The target is a PF11300 domain protein from Leptospira.

Target sequence: MSKKEKRLSAFDENRPGGDDRNLVELDKDSNLVKLRNLHRSTIGAAMNTIRNAILTGEELVRIKSNLSHGKFIPYIESNKDFIGFDKRMASNYIRFYENRESIKEAKSIREALRMISDLNKSEKEINPVETKGEEPKIIYTRFKSGKPLNPKEKKILKEFLVGEKERILIAAKTKISEIEKDLNSI

Starting binder sequence: SDDDLTLDEKIFVDTIDLIHESEQAPPGSEEELFQKFIEETFGDKIRNFTPEQLEIVEQMRQLFMEFAAIPNPSPDDKQEFFLKFVELAHKLQ

Folding the sequences together gives this model.
Amino acid sequence: MSKKEKRLSAFDENRPGGDDRNLVELDKDSNLVKLRNLHRSTIGAAMNTIRNAILTGEELVRIKSNLSHGKFIPYIESNKDFIGFDKRMASNYIRFYENRESIKEAKSIREALRMISDLNKSEKEINPVETKGEEPKIIYTRFKSGKPLNPKEKKILKEFLVGEKERILIAAKTKISEIEKDLNSI
Amino acid sequence: SDDDLTLDEKIFVDTIDLIHESEQAPPGSEEELFQKFIEETFGDKIRNFTPEQLEIVEQMRQLFMEFAAIPNPSPDDKQEFFLKFVELAHKLQ
Repeated sequence: MSKKEKRLSAFDENRPGGDDRNLVELDKDSNLVKLRNLHRSTIGAAMNTIRNAILTGEELVRIKSNLSHGKFIPYIESNKDFIGFDKRMASNYIRFYENRESIKEAKSIREALRMISDLNKSEKEINPVETKGEEPKIIYTRFKSGKPLNPKEKKILKEFLVGEKERILIAAKTKISEIEKDLNSI
Repeated sequence: SDDDLTLDEKIFVDTIDLIHESEQAPPGSEEELFQKFIEETFGDKIRNFTPEQLEIVEQMRQLFMEFAAIPNPSPDDKQEFFLKFVELAHKLQ
């Protein structure tokens, strides 16, 4: 009894939902099968919805990091009928993963997404428009001339300079990459 | 607040909630669940829907009613519903 039962169930015992994997594993990339199962878990069970959404996002980030530039969106869109979600939903899942530490305490998937949205809004609300007629460049010119800034102006200028630094770094990295590519093709 | 969520974000979370609520809801509550989804996701925008957009809402309602009528829906049933329903909902943007 137990030896015969062991033989018959040996391949099923180690894989809850293993029959599902057997049906599709021969035709599909293991990344796509994992995404499909994680998405199915997210939409199929109210329990652990946030955890399953984070895990789906983690797998998407891993896949994206292993694909060449510009290949991620076509990969998702070519396979959306199999995995059950499109590029817009992939973006939402990735946001859950990227913000996973901030949403640990969320009680629902809606609350989790609201918390992520509130964090992004707070970063954007460092906004020079509180003095609507005053451009960050004008404040910077006054700073460079040695004039004192009030606390509101200091905050506006800091945000502007951080943004300029990031823009310059990205542009430089892009240009260096183009030069390196050209050097390699000589 | 819900005012801080984009429509894309609302569609994502509200469709997931709709599937979960459909499993737990008593028979005959399907129209109420669908109306709740529309109100929570689109809010006051409903008042300004064009006839074309109202037709899309009717297509979404029919799709949900067909899904909700499935006893013990399979993972395939849920996945097919999710993708089709979200695609329709995005046309209301």

All structures and outcomes described here are computational predictions, not experimental measurements.

## Trial 1: D17Y

With D17Y, predicted binding gets far worse than for the starting design, which serves as the template until a variant improves on it. D17, in binder helix 1, only grazes target I109, and the tyrosine variant cannot be placed reliably on the target. So marginal a contact does not explain the loss, although the ring may lack room.

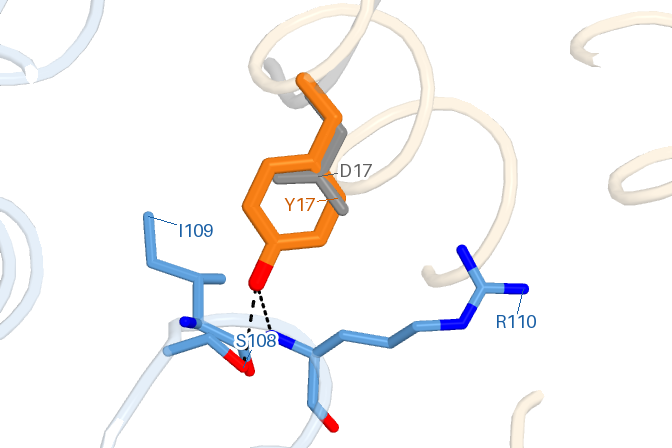
D17Y near target S108, I109 and R110, with the old side chain in gray, the new one in orange and target residues in blue. Here and below, any dashes link polar atoms that lie close in one sampled model; the text goes by what most predictions agree on, which may be fewer bonds.

## Trial 2: H20G

If the binder undergoes H20G, the complex is predicted to form far less readily. H20, in helix 1, hydrogen-bonds to the backbone of target T42, I43 and A45 and rests against A45, A46 and T49. Glycine has no side chain to do either job and may also loosen the helix; no dependable binding mode emerges.

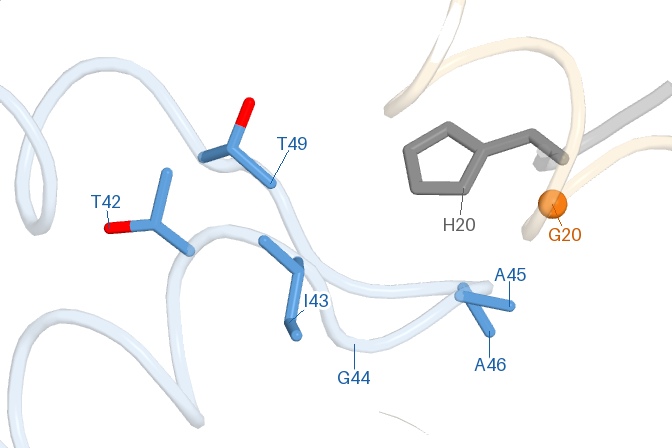
H20G beside target T42, I43, A45, A46 and T49.

## Trial 3: D14E and L83V

Swapping in D14E and L83V is expected to leave a much weaker binder. D14, in helix 1, forms a salt bridge with target R110, while L83, in helix 5, lies against target G84 and F85. The variant's placement is uncertain. Charge and hydrophobicity are conserved, which suggests that length or shape matters, but neither substitution can be blamed individually.

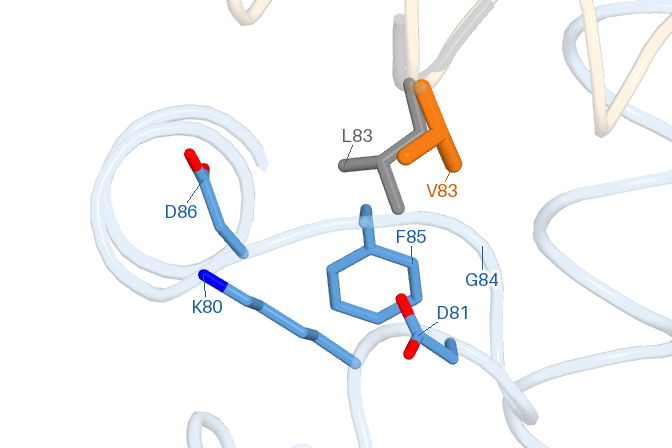
L83V near target K80, G84 and F85.

## Trial 4: F82A

For the F82A variant, the modelled interface binds far worse. Binder F82, in helix 5, nestles against target H39, I43 and M89, whereas alanine keeps no consistent contact. The binder shifts, and its D8 and D17 gain salt bridges to target R88 and R110, respectively. These apparently cannot replace the aromatic packing.

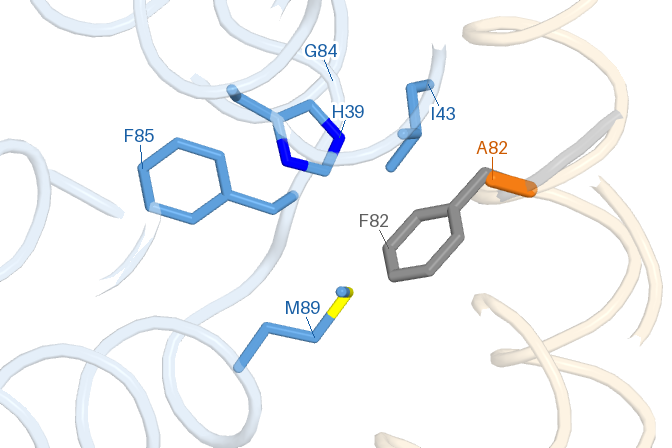
F82A facing target H39, I43 and M89.

## Trial 5: F82E

With F82E in place, predicted binding is weaker than for the template. Glutamate hydrogen-bonds to target H39 and still touches M89, but no longer I43. Among other changes, binder V86 loses target M89, and binder E87 loses its salt bridge to target K80. The penalty is smaller than with alanine, perhaps because glutamate partly fills the space left by the ring.

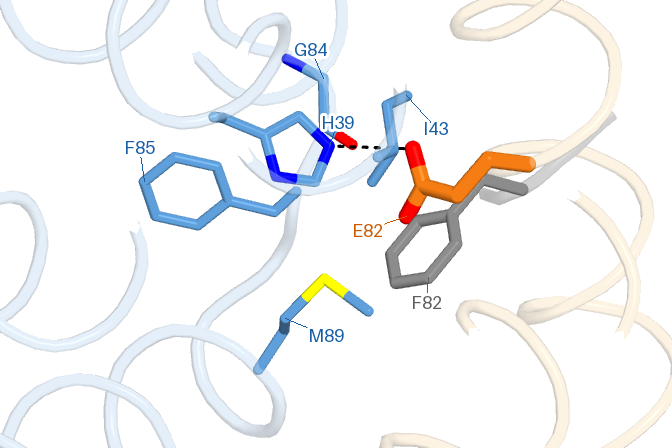
F82E with target H39, I43 and M89.

## Trial 6: Q79I

When it comes to Q79I, computed binding gets much worse. Q79, in helix 5, hydrogen-bonds to target R40 and the backbone of target D81 and F82, and leans on G84. The isoleucine variant finds no convincing orientation, plausibly because a hydrocarbon side chain cannot supply the hydrogen bonds of an amide.

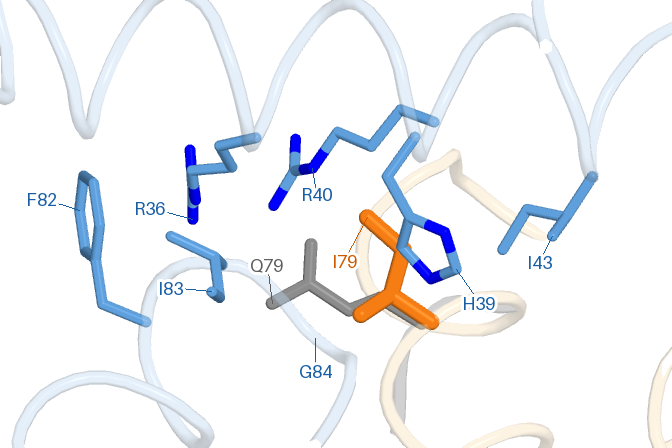
Q79I, with the variant laid onto the template's pose, near target R36, R40, F82 and G84.

## Trial 7: D2Q

If the binder carries D2Q, its complex is expected to form much less readily. D2, in the N-terminal loop, makes salt bridges with target R110 and R114, while neutral glutamine holds no lasting contact. In this template, the charge probably helps tether the loop to a basic patch.

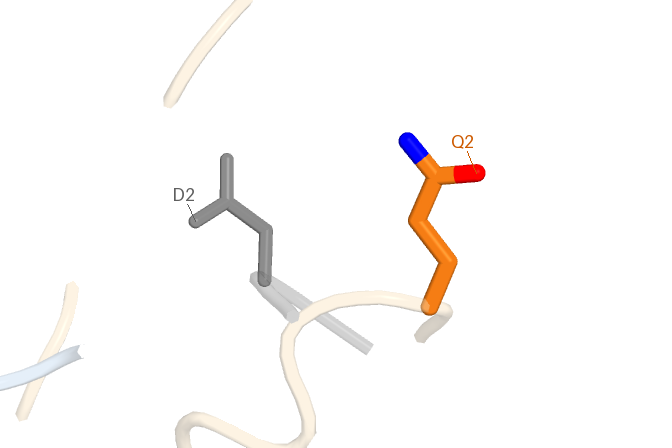
D2Q, with the old binder laid onto the new pose and no target residue close enough to be drawn.

## Trial 8: H20W

Introducing H20W leaves a weaker binder in the prediction. Of histidine's contacts, tryptophan keeps only the packing against target A46. Binder I19 and K78 also lose target I43, and K78 its hydrogen bond to target G44, though some contacts form elsewhere. Tryptophan costs less than glycine, which suggests that bulk offers partial compensation for histidine's polar fit.

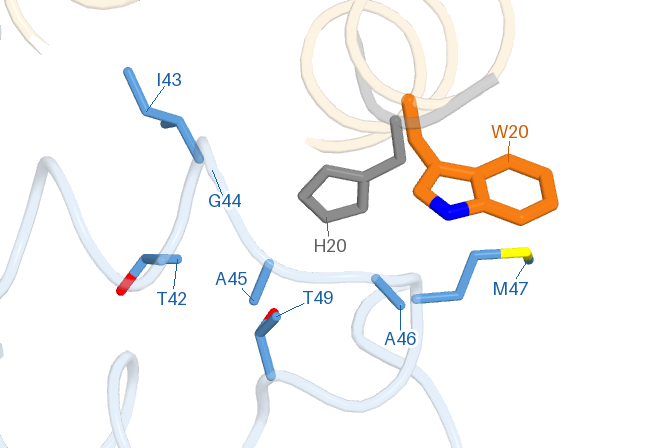
H20W near target I43, G44, A45, A46 and T49.

## Trial 9: V13A

For the V13A variant, the interface is predicted to bind better, and this design becomes the template. V13, in helix 1, touches target I109, R110 and L113; alanine keeps I109 and R110. Binder F12 now also reaches target I109, and binder E40, in helix 2, gains a backbone hydrogen bond to target R110. The smaller side chain may let the surrounding surfaces settle closer.

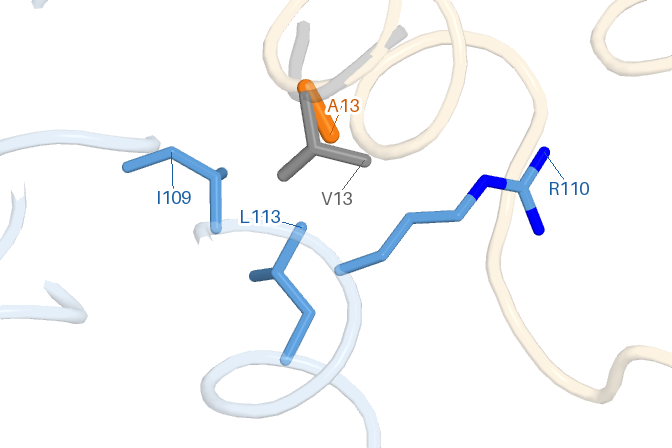
V13A against target I109, R110 and L113.

## Trial 10: A13R

With A13R in place, computed binding is far weaker than for the template. Alanine fits against target I109 and R110, but the arginine variant has no well-defined position on the target. A long, positive side chain probably crowds this site and repels R110, consistent with the preference for alanine over valine.

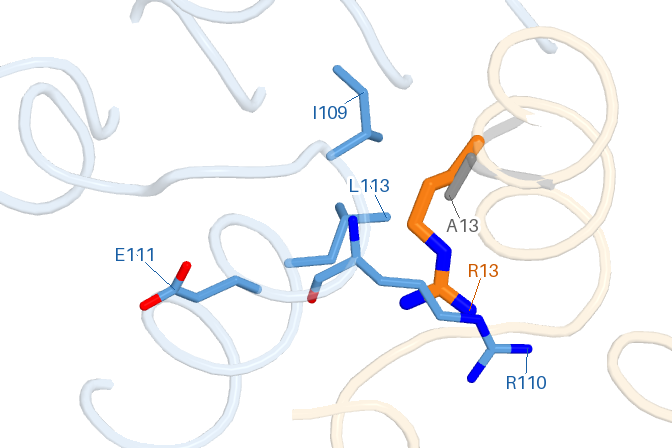
A13R, with the variant laid onto the template's pose, near target I109, R110 and L113.

## Trial 11: H20V and E66D

As for H20V with E66D, predicted binding gets far worse. V20 touches only target A46, forfeiting histidine's hydrogen bonds, and binder L83 loses target F85. Position 66, in helix 4, has no persistent target contact before or after. Earlier trials make H20V the likelier cause, but an indirect effect of E66D cannot be excluded.

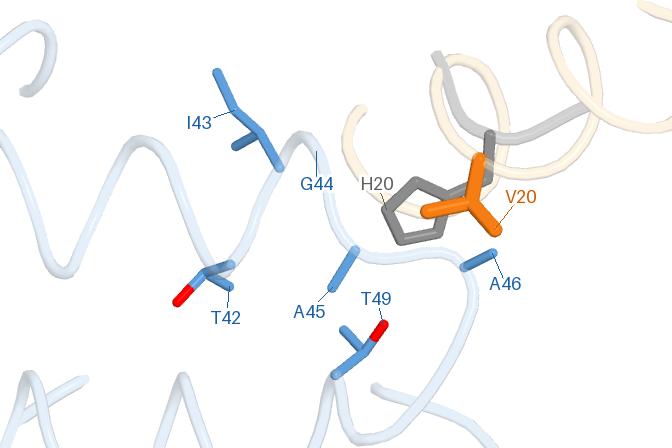
H20V beside target T42, I43, A45, A46 and T49.

## Trial 12: I19L and L83S

If the binder undergoes I19L and L83S, the complex is predicted to form more readily, and both join V13A in the template. L19, in helix 1, preserves the contact with target I43. S83 trades packing against target G84 and F85 for a hydrogen bond to the G84 backbone, which may suit a small polar partner. Binder D4 gains packing against target K121, while binder K78, Q79 and E87 give up some contacts. Neither substitution is tested alone, so the credit cannot be apportioned.

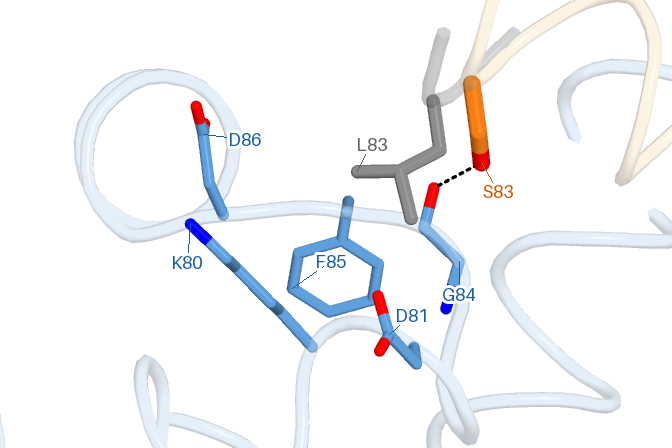
L83S near target K80, G84 and F85.

## Trial 13: D14K

Swapping in D14K is expected to leave a far weaker binder. The salt bridge with target R110 gives way to two positive charges in close proximity. Binder E40 also loses its hydrogen bond to R110, and binder L5 its contact with target R114, suggesting that repulsion unsettles the wider patch.

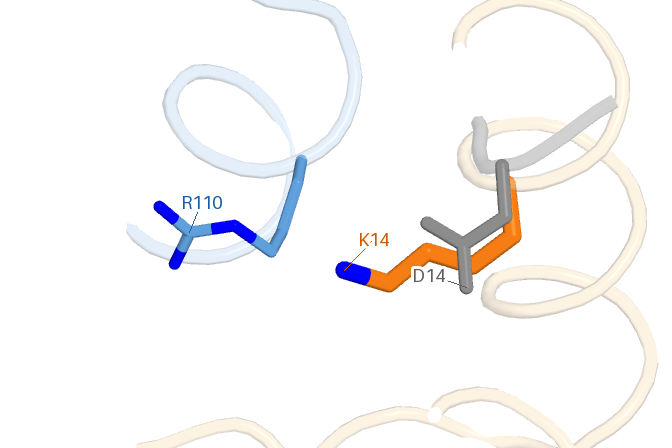
D14K beside target R110.

## Trial 14: I16E

For the I16E variant, the modelled interface binds much worse. I16, in helix 1, sits against target I109, and with glutamate no reliable arrangement of the complex is found. The likely reason is the cost of stripping water from a charged group at a hydrophobic contact.

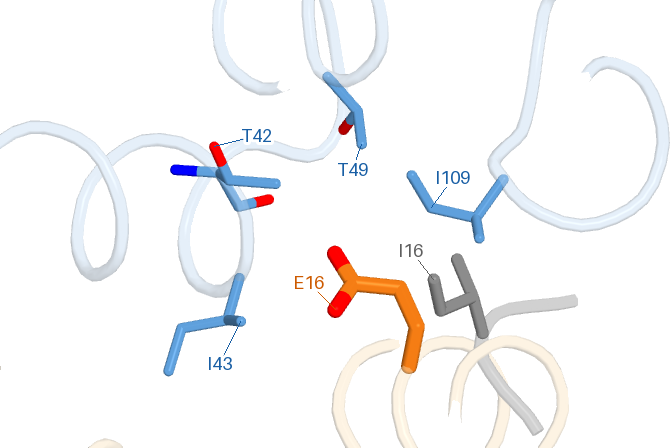
I16E among target T42, I43, T49 and I109.

## Trial 15: E9Y

With E9Y in place, predicted binding is far weaker than for the template. E9, in helix 1, forms a salt bridge with target R95 and touches L113. Tyrosine lies against target N92, R95 and L113 and hydrogen-bonds to R95, but the charge pair is gone, as is the salt bridge from binder D4 to target K121. New contacts elsewhere, including salt bridges to target R110, apparently do not compensate.

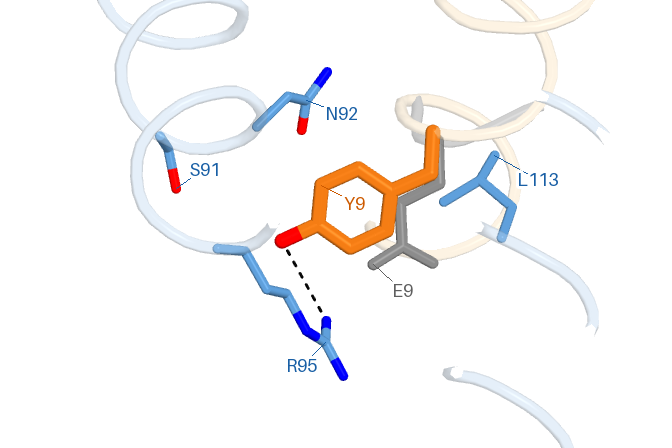
E9Y, with the old binder laid onto the new pose, near target N92, R95 and L113.

## What the predictions favor

The best design overall carries V13A, I19L and L83S. It is predicted to bind far better than the starting design, and its interface is modelled with confidence.

Final binder sequence: SDDDLTLDEKIFADTIDLLHESEQAPPGSEEELFQKFIEETFGDKIRNFTPEQLEIVEQMRQLFMEFAAIPNPSPDDKQEFFSKFVELAHKLQ

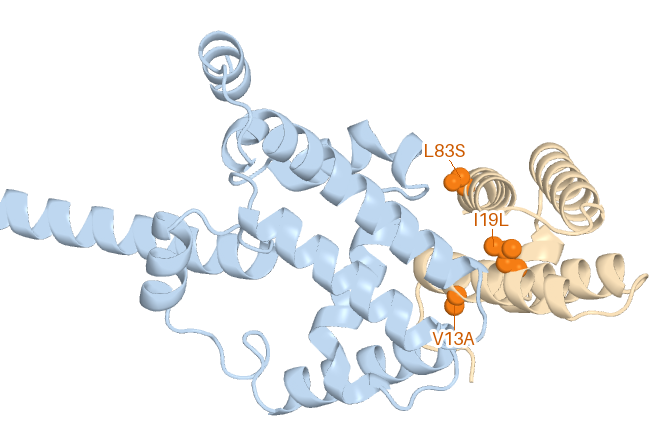
The whole final complex, with the target in pale blue, the binder in pale orange and side chains that differ from the start as orange spheres.

Binder helices 1 and 5 carry most of the interface. Along helix 1, the predictions favor a small side chain at position 13 and hydrophobic ones at 16 and 19, facing target I109 and I43. Binder F12, never varied, contributes broad aromatic packing. Histidine is preferred at position 20, where it both packs and hydrogen-bonds to the target backbone. Acidic residues at 9 and 14 complement target R95 and R110. Aspartate is also preferred at position 2 in the starting design, although its salt bridges are absent from the final interface.

Along helix 5, the predictions favor glutamine at position 79, for target R40 and nearby backbone, and phenylalanine at 82, against target H39, I43 and M89. Serine at 83 is supported only together with leucine at 19.

The changes to avoid, on these predictions, are a large side chain at binder position 13 or 17, a negative charge at 16, loss of the acids at 2, 9 and 14, and replacements that sacrifice the hydrogen bonds of H20 and Q79 or the ring packing of F82.